The target is a NUMOD1 domain protein from Clostridium, and the sequence used here may be just one domain of it.

Target sequence: MLSMPIKITNTATGTVWTFSTIRKASRELHIDSRYITDYCKGKRKFHSGVYEWCFVNDVKNGSKNV

The binder is an antibody Fv, with a heavy chain (HC) and a light chain (LC).

Starting design: VH: QVQLVQSGAEVKKPGSSVKVSCKASGGSISDSSVSWVRQAPGQGLEWMGWILPYDGATNYAQKFQGRVIITADESSNTAYMELNSLKSEDTAVYYCAKGPDYDPGSDDLFNPGAFHIWGQGTMVTVSS VL: DIVLTQTPLSLPVSLGDQASISCRSSQSLESLPFLTVLHWYLQKPGQSPKLLIYKASNRASGVPDRFSGSGSGTDFTLKISRVEAEDLGVYFCSQLNSFQPITFGAGTKLELK

A model of the two together, with the target as the first chain:
């Protein structure tokens, strides 16, 4: 889980951040990696609703949410 | 309630290193990040860096990059801060501090960088 | 780095006075992405700092309601409605921004006249 790449999009501005691992995202954002994992899983909402948190390498389900 | 107990005061010579310990009790060291903050005599607070013991992620303030190493040992429930190449300007009280624990069952009410629990401080004196 | 400027650096008071302490950030905290939060601490003589206010306006557990925090953007204020002897010490603001180090203000010493 901690080695998974992620993408975060500000849906209001279109700005995108990519991190090659959740651990790197935790280091850069000052956010506990367990919260980042929860945001990507949809288990928890980030306090600002404009951010979309996604796993990048979920290739087994590029259409998983369909 | 979590408590943080730090190792005792140290007197060091310039060019040497110091390693300060921070032992948690009443909770796990890995339940939140651990930050290190120092305070030179008569001066304000200076953040040095943090570790998340759960995954080993670290972030160091640029001023200390290359000189500071922050680690944690879950088996002893202890975080450490090592500062290398000591100078007289490094004379300070060194604190460890923790924010709120990760809580899988709650809404997103975390307090990033809000240090609820502080160790008692460790005086490090650097003199020839 | 985000610089926090506290004023005044020294605030002499009588017990029962209202006190007000300012913290100004070098950048608007609301203009920064992800996490940008401001906190207040009190350090009493010979003690470790204690959290008073988190996220600008929320009192930490056990903090009396005579303490209040307010502000946004670049300007933040801590107020004490009626100073008591236990309130004396040095007050620090701090900020966290996701892409920058945590920083503190230089402190405001609340002391008796």
């Amino acid at each position: 889980m901690l080695s998974m790449p992620i993408k975060i999009t500000n849906t209001a501005t279109g700005t995108v951040w990519t991190f090659s691992t959740i651990r790197k995202a935790s280091r850069e954002l000052h956010i506990d990696s367990r919260y980042i994992t929860d945001y990507c899983k949809g288990k928890r909402k980030f306090h600002s609703g404009v951010y979309e948190w996604c796993f990048v390498n979920d290739v087994k389900n590029g259409s998983k949410n369909v | 309630q979590v408590q943080l107990v730090q190792s005792g005061a140290e007197v060091k010579k310039p060019g040497s290193s110091v390693k300060v310990s921070c032992k948690a009790s009443g909770g796990s060291i890995s339940d939140s990040s651990v930050s290190w903050v120092r305070q030179a005599p008569g001066q304000g607070l200076e953040w040095m860096g943090w570790i998340l013991p759960y995954d080993g992620a670290t972030n160091y303030a640029q001023k200390f990059q290359g000189r500071v190493i922050i680690t944690a040992d879950e088996s002893s429930n202890t975080a450490y801060m090592e500062l290398n190449s000591l100078k007289s300007e490094d004379t300070a009280v060194y604190y460890c501090a923790k924010g709120p624990d990760y809580d899988p069952g709650s809404d997103d009410l975390f307090n990033p960088g809000a240090f609820h629990i502080w160790g008692q401080g460790t005086m490090v004196t650097v003199s020839s | 780095d985000i610089v926090l400027t506290q004023t005044p650096l020294s605030l002499p008071v009588s017990l029962g006075d209202q006190a007000s302490i300012s913290c100004r950030s070098s950048q608007s905290l609301e203009s920064l992405p992800f996490l940008t939060v401001l906190h207040w601490y009190l350090q009493k003589p010979g003690q470790s700092p204690k959290l008073l206010i988190y996220k600008a306006s929320n009192r930490a557990s056990g903090v009396p309601d005579r303490f209040s925090g307010s502000g946004s953007g670049t300007d933040f204020t801590l107020k004490i409605s009626r100073v008591e002897a236990e309130d004396l010490g040095v007050y620090f603001c701090s900020q966290l921004n996701s892409f920058q180090p945590i920083t503190f203000g230089a402190g405001t010493k609340l002391e008796l006249k």

The site combines a hydrophobic patch (I8, W17, F19, L29, F46, Y51, W53) with a more polar surface running from R23 to Y39 and on to R44. Binder residues carry the prefix HC or LC, unprefixed residues belong to the target, and numbering is sequential along each chain.

All structures and binding changes here are computational predictions, not experimental observations. Each round mutates the working design, the best so far, and its mutations are kept only if they improve on it.

Round 1. Following HC Y102N and HC D108S, the target is predicted to be bound far worse than by the starting design. HC Y102, in CDR-H3, lies against R34 and Y35 and hydrogen-bonds to D38, whereas HC D108 has no lasting contact. The variant cannot be placed reliably, and the missing ring is the likelier cause.

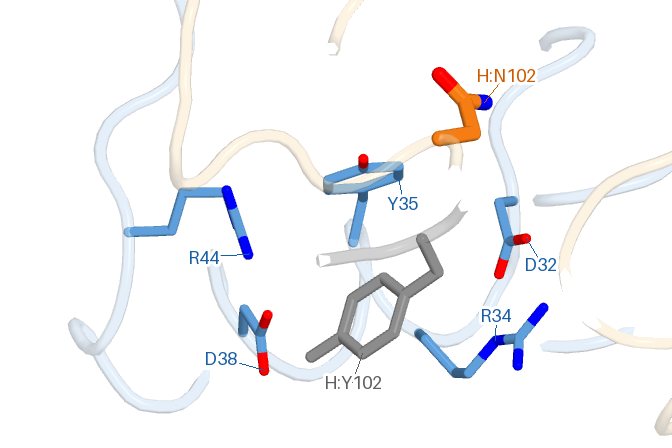
HC Y102N laid onto the earlier pose near R34, Y35 and D38, with the old side chain gray, the new one orange and target residues blue. Throughout, dashed lines are the polar contacts of just the one model drawn; the text goes by what most predictions agree on, which may be fewer bonds.

Round 2. With HC D103Y, HC S106D, HC D108E and LC F99L, the modelled grip on the target is worse. HC 103 and HC 106 keep their backbone hydrogen bonds to R44, and HC 108 stays unengaged. In CDR-L3, however, LC F99 covers W17, F19, E28 and L29, while leucine reaches only L29. LC L35 also trades I31 and F46 for H47.

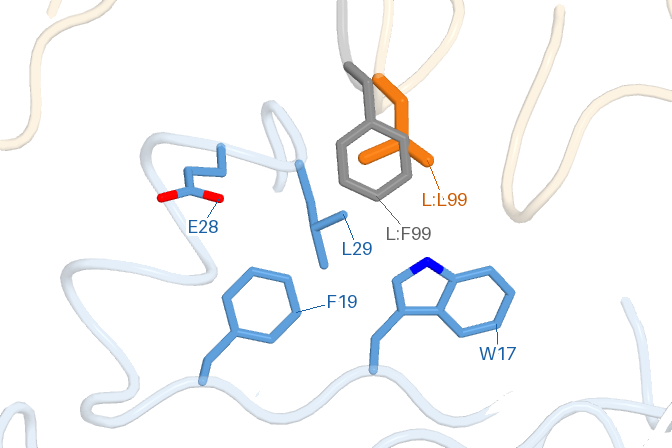
LC F99L beside W17, F19, E28 and L29.

Round 3. The variant with HC L52H, HC D107E, LC F34V and LC F99I is predicted to engage the target far less strongly, and has no dependable pose. HC L52 normally rests on D32, and HC D107 grazes R44. LC F34, in CDR-L1, nestles among I8, W17, L29, F46, Y51 and W53. Shrinking both phenylalanines probably leaves that patch poorly covered.

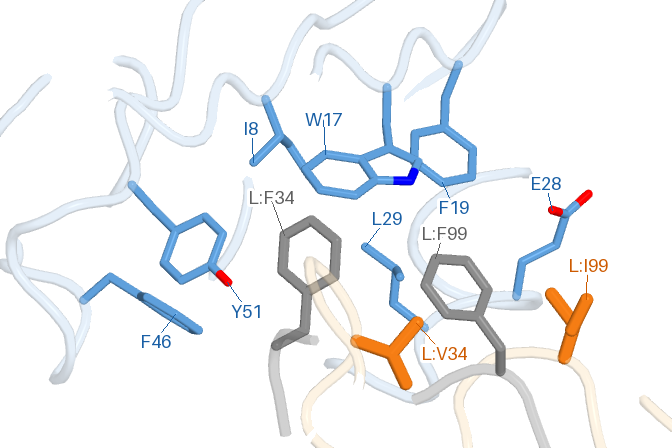
LC F34V and LC F99I with I8, W17, F19, L29, F46 and Y51.

Round 4. HC Y54R and LC F99L, applied to the working design, yield a looser binder in the model. Arginine at HC 54, in CDR-H2, still lies against R34 but brings positive charges together. Leucine at LC 99 again touches only L29, and LC L35 loses I31 and F46. Either mutation could explain the decline.

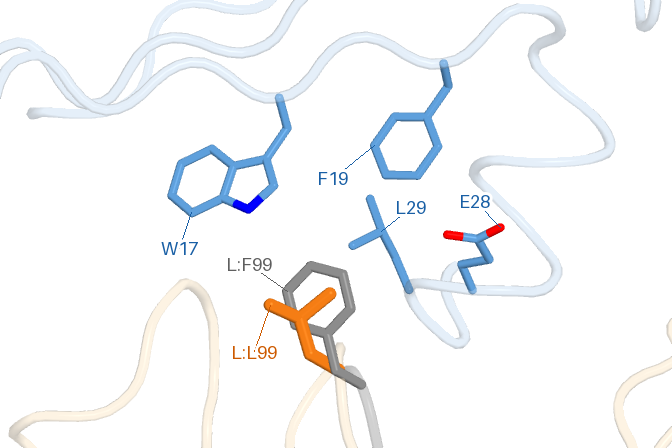
LC F99L against W17, F19, E28 and L29.

Round 5. Due to HC D31N, HC Y54N, LC F34N and LC N97I, the predicted interaction is severely undermined, with no reliable pose. HC D31 and LC N97 only brush the target. The likelier costs are the ring of HC Y54 on R34 and that of LC F34, whose hydrophobic surroundings suit a small amide poorly.

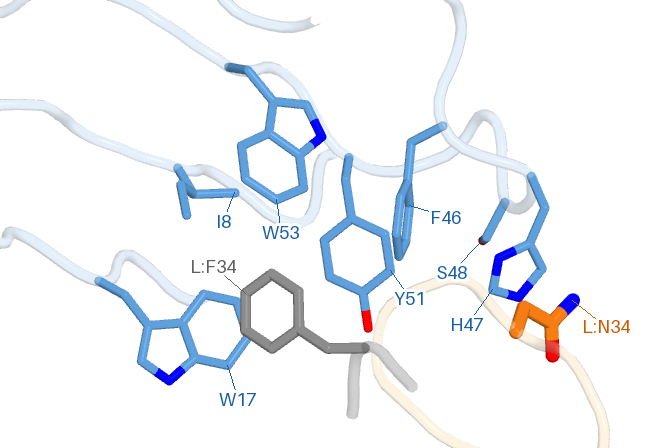
LC F34N laid onto the earlier pose near I8, W17, F46, Y51 and W53.

Round 6. Following HC S32E and LC L96I, the target is expected to be bound far worse. HC S32, in CDR-H1, only skims R34, and glutamate there puts a negative charge near the target's D32. LC L96 rests on H30, a contact that isoleucine fails to hold. Both repulsion and poorer fit may contribute.

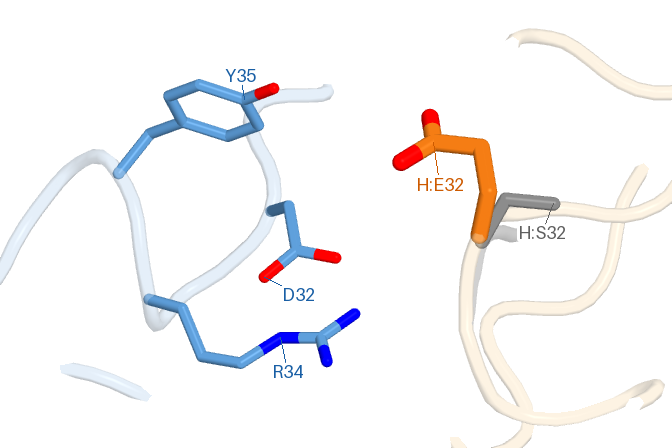
HC S32E beside the target's D32, R34 and Y35.

Round 7. With HC Y54I and HC Y102R, the predicted grip is much worse and no trustworthy pose emerges. Both tyrosines lie against R34, and aromatic rings make good partners for arginine. The variant removes both and adds a positive charge that R34 may repel.

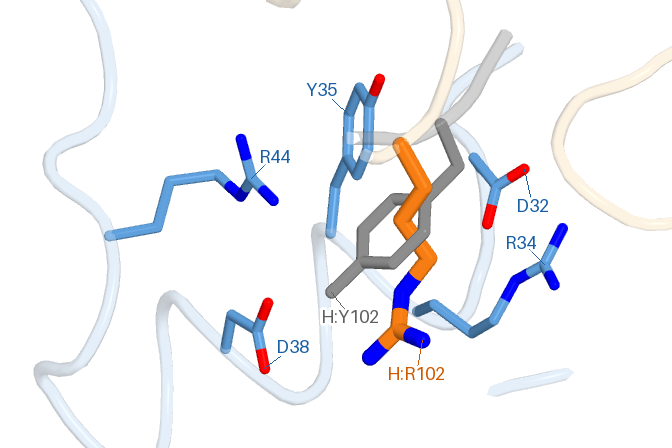
HC Y102R with R34, Y35, D38 and R44.

Round 8. The variant with HC D108E, HC F110H, LC S98P and LC F99L engages the target less strongly in the model. Histidine at HC 110 keeps the contact with Y35 and adds a hydrogen bond to Y39, while HC 108 remains idle. Proline cannot make the hydrogen bond from LC S98 to the L29 backbone, and LC 99 again loses W17, F19 and E28. These losses seem to outweigh the gain.

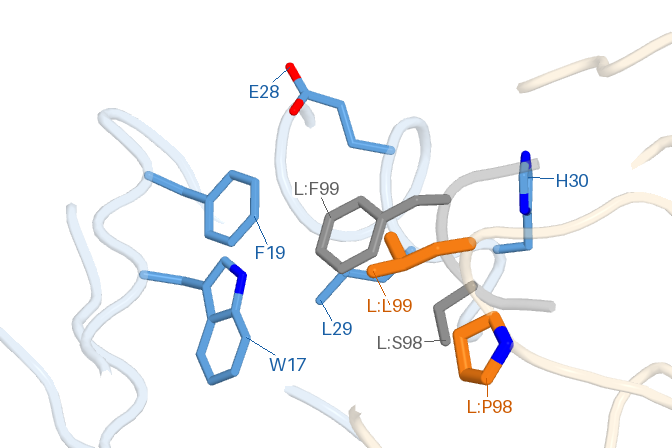
LC F99L and LC S98P near W17, F19, E28 and L29.

Round 9. HC D31F, HC Y102D, LC F34T and LC L96R together yield a looser predicted binder, in a different pose. HC F31 now rests on Y35 and makes a backbone hydrogen bond with D32, and LC R96 bonds to H30 and the E28 backbone. But HC D102 merely grazes H47 and LC T34 holds nothing. The new contacts apparently cannot replace those of the lost rings.

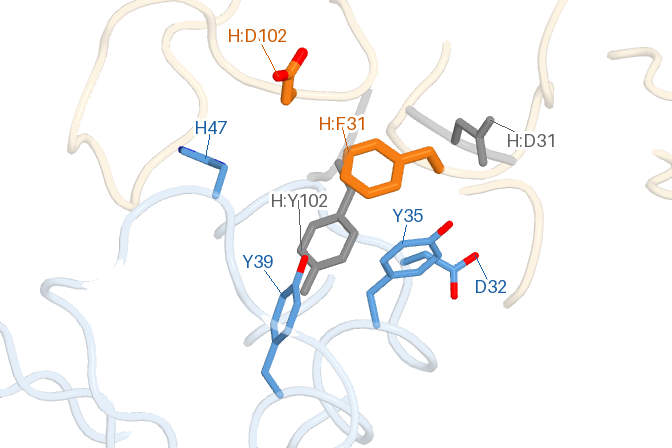
HC Y102D and HC D31F, with the old binder laid onto the new pose, near D32, Y35, Y39 and H47.

Round 10. Due to HC D107S and LC L32F, the predicted interaction is greatly reinforced, and this variant becomes the working design. HC 107 only skims R44 before and after, and LC 32 has no steady partner with either side chain. The contacts shift in CDR-H2 instead: HC W50 takes over from HC N59 in hydrogen-bonding to H30, HC Y54 reaches L2, and HC A57 meets R23. The effect may be indirect, as the mutated residues' own contacts do not explain it.

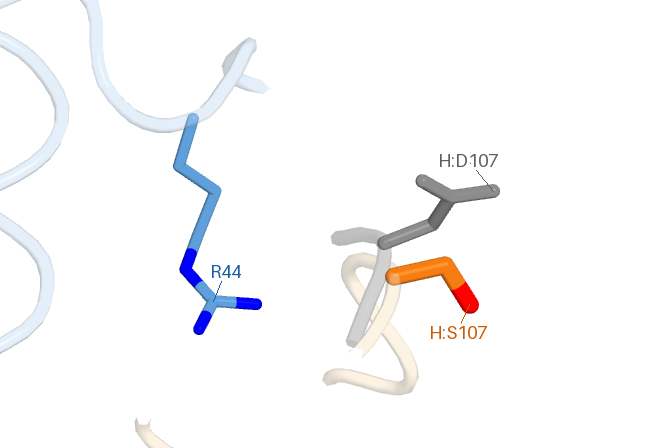
HC D107S beside R44.

Round 11. Following HC S30D, HC Y102F, HC D108R and HC F110Y, the target is predicted to be bound far worse than by the new working design, with no dependable pose. HC S30 bonds to R34 through its backbone, and HC F110 sits on I31 and Y35. Phenylalanine at HC 102 lacks the hydroxyl for D38, and arginine at HC 108 would lie near R44. No single cause can be isolated.

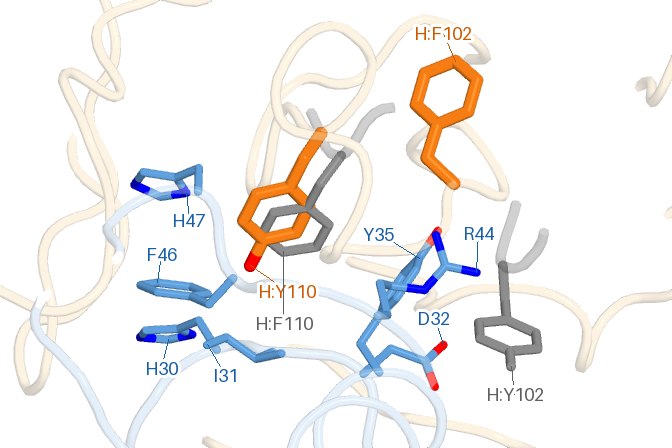
HC F110Y and HC Y102F laid onto the earlier pose near I31, Y35, R44 and F46.

Round 12. With HC D55Q and HC Y102D, the computed grip is far worse and the pose uncertain. HC D55 touches L2 and hydrogen-bonds to S33 and, through backbone, to R23. Glutamine is longer and uncharged, while aspartate at HC 102 gives up the ring and could repel D38.

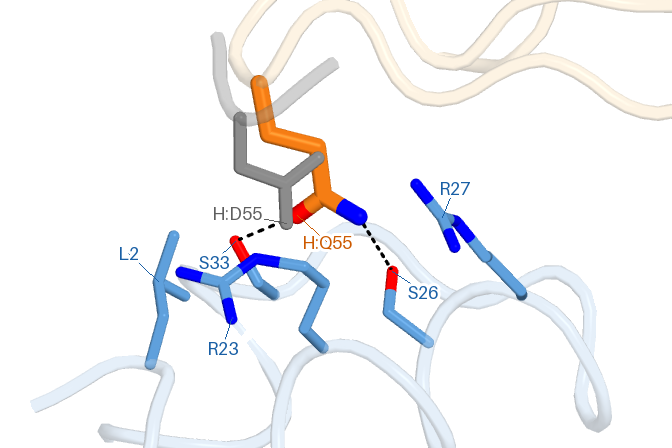
HC D55Q with L2, R23, R27 and S33.

Round 13. The variant with HC D55E, HC Y102N, LC F34P and LC Q100Y is expected to engage the target far less strongly, and cannot be placed reliably. It lengthens HC 55, replaces a residue whose backbone bonds to H30 at LC 100, and strips the rings from HC 102 and LC 34. Losing both rings plausibly matters most.

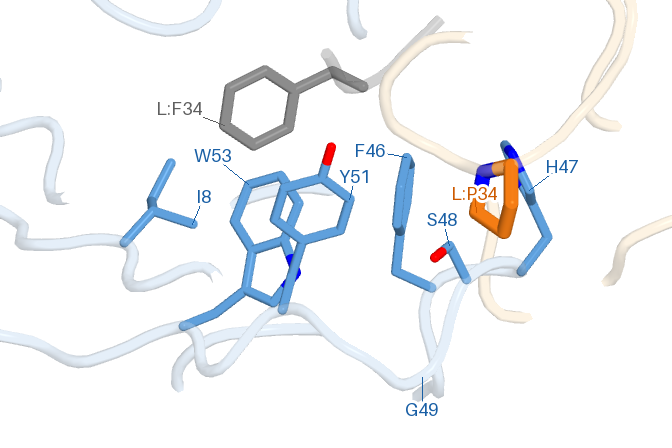
LC F34P laid onto the earlier pose near I8, F46, Y51 and W53.

Round 14. HC D31E and HC S32T, applied to the working design, yield a much looser binder in the model. Both original residues brush the target's D32 and R34. HC E31 gains a backbone hydrogen bond to R34, HC T32 loses touch, and HC W50 loses its bond to H30. These modest shifts do not fully explain so large a drop.

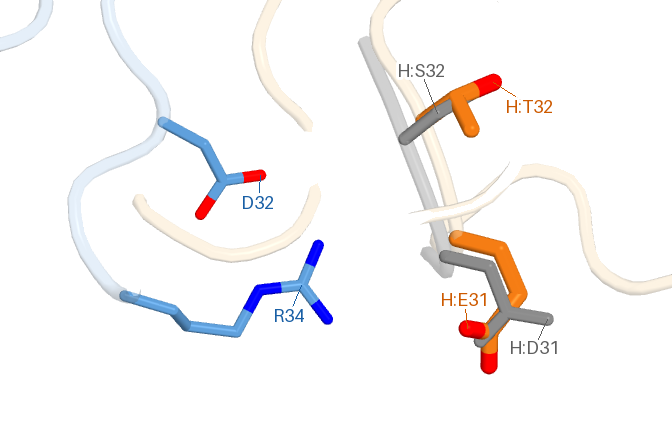
HC D31E and HC S32T beside the target's D32 and R34.

Round 15. Due to HC D108E and LC S98G, the predicted interaction is badly undermined. HC 108 still only grazes R44, but glycine gives up both the packing and the hydrogen bond of LC S98 with L29. LC F32 gains I8, W17 and Y51, while LC P33, HC Y54 and HC A57 lose contacts. The serine may help hold CDR-L3 in place.

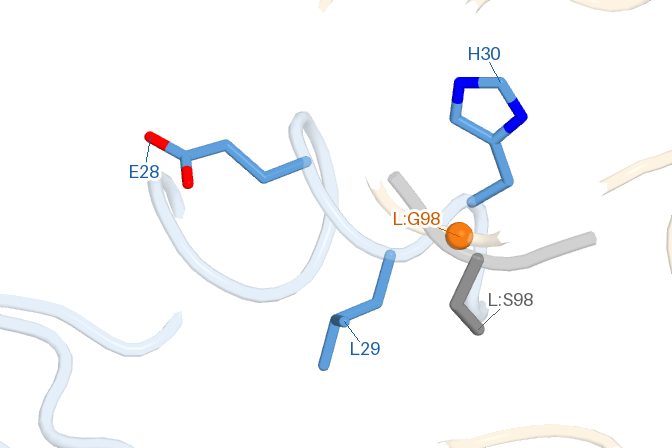
LC S98G near E28, L29 and H30.

Round 16. Following HC A57N, HC G105Y, LC E30D and LC P33L, the target is predicted to be bound better, and all four mutations join the working design. HC N57 still packs against R23 and adds hydrogen bonds to its backbone and to R27. LC P33 touches only W17, but leucine settles among I8, L29, F46, Y51 and W53, with a backbone bond to Y51. LC F32 gains I8, W17 and L29 as LC F34 leaves I8. HC Y105 only skims R44 and LC D30 makes no steady contact, so the gain probably comes from the repacked CDR-L1 and the asparagine.

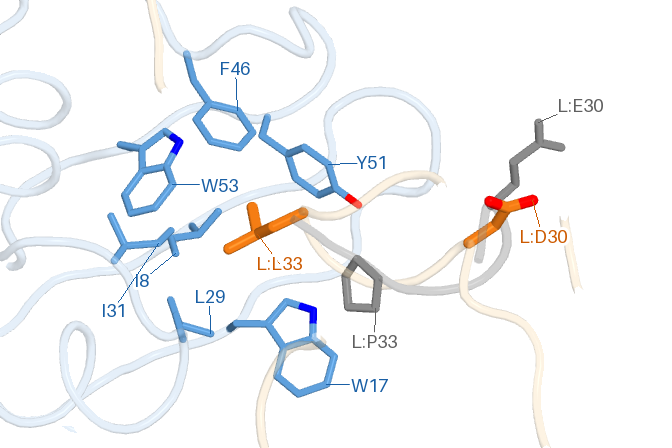
LC P33L and LC E30D with I8, W17, L29, F46, Y51 and W53.

Round 17. With HC W50F and HC Y105S, the modelled grip is worse. HC W50 lies against S26 and R27 and hydrogen-bonds to H30. Phenylalanine, smaller and without the ring NH, only brushes R27 and H30. HC 105 gives up just a glancing contact with R44, so the lost tryptophan is the likelier cause.

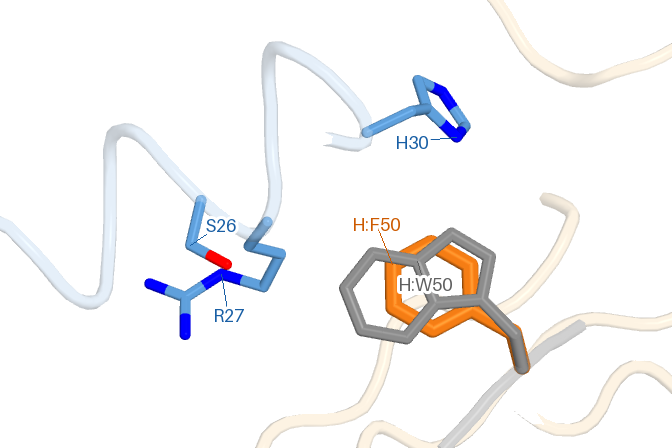
HC W50F beside S26, R27 and H30.

Round 18. The variant with HC Y102R and HC S106N is predicted to engage the target far less strongly. HC R102 still lies on R34 and Y35 and forms a salt bridge with D38, but its charge sits close to R34 and R44. HC N106 loses the backbone bond to R44, HC D108 its bond to Y39, and LC F34 its hold on L29 and I31. A salt bridge seems poor compensation amid like charges.

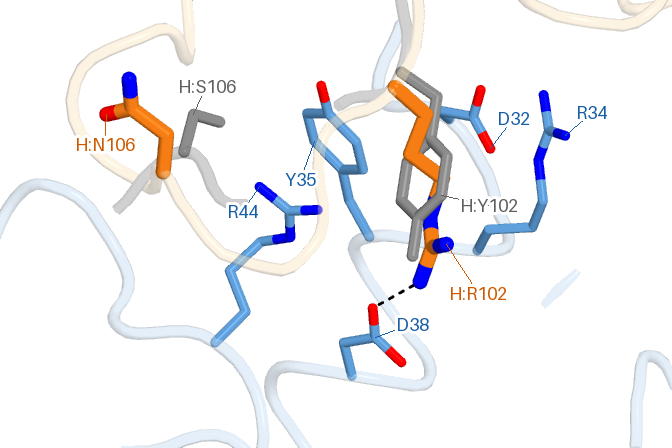
HC Y102R and HC S106N with R34, Y35, D38 and R44.

The best design overall comes from round 16. It carries HC A57N, HC G105Y, HC D107S, LC E30D, LC L32F and LC P33L, has a confidently modelled interface, and is predicted to bind far better than the start.

Final design: VH: QVQLVQSGAEVKKPGSSVKVSCKASGGSISDSSVSWVRQAPGQGLEWMGWILPYDGNTNYAQKFQGRVIITADESSNTAYMELNSLKSEDTAVYYCAKGPDYDPYSSDLFNPGAFHIWGQGTMVTVSS VL: DIVLTQTPLSLPVSLGDQASISCRSSQSLDSFLFLTVLHWYLQKPGQSPKLLIYKASNRASGVPDRFSGSGSGTDFTLKISRVEAEDLGVYFCSQLNSFQPITFGAGTKLELK

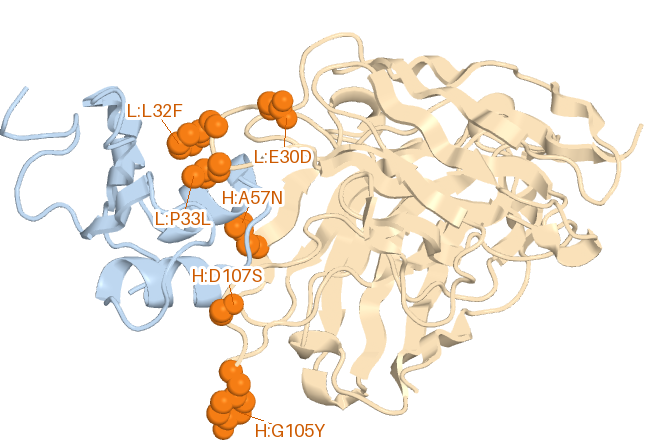
The whole final complex, with the target pale blue, the binder pale orange and side chains that differ from the start as orange spheres.

The predictions favor a binder that covers the hydrophobic patch with large nonpolar side chains. LC F32 and LC L33 occupy the region around I8 and Y51, LC F34 lies on L29 and I31, and LC F99 covers F19, E28 and L29. Nearby, they favor keeping LC S98, and leucine at LC 96 against H30.

On the polar surface, they favor rings that can also hydrogen-bond: HC W50 at H30, and HC Y102 against R34, Y35 and D38. HC Y54 adds a ring on R34, and short polar side chains at HC 55 and HC 57 suit R23, R27 and S33.

They disfavor positive charge near R34 and R44, an acid at HC 32 beside the target's D32, smaller residues at LC 34 or LC 99, and every replacement tried for HC Y102. Because mutations always come in groups, these preferences are inferences, strongest where the same position recurs across rounds.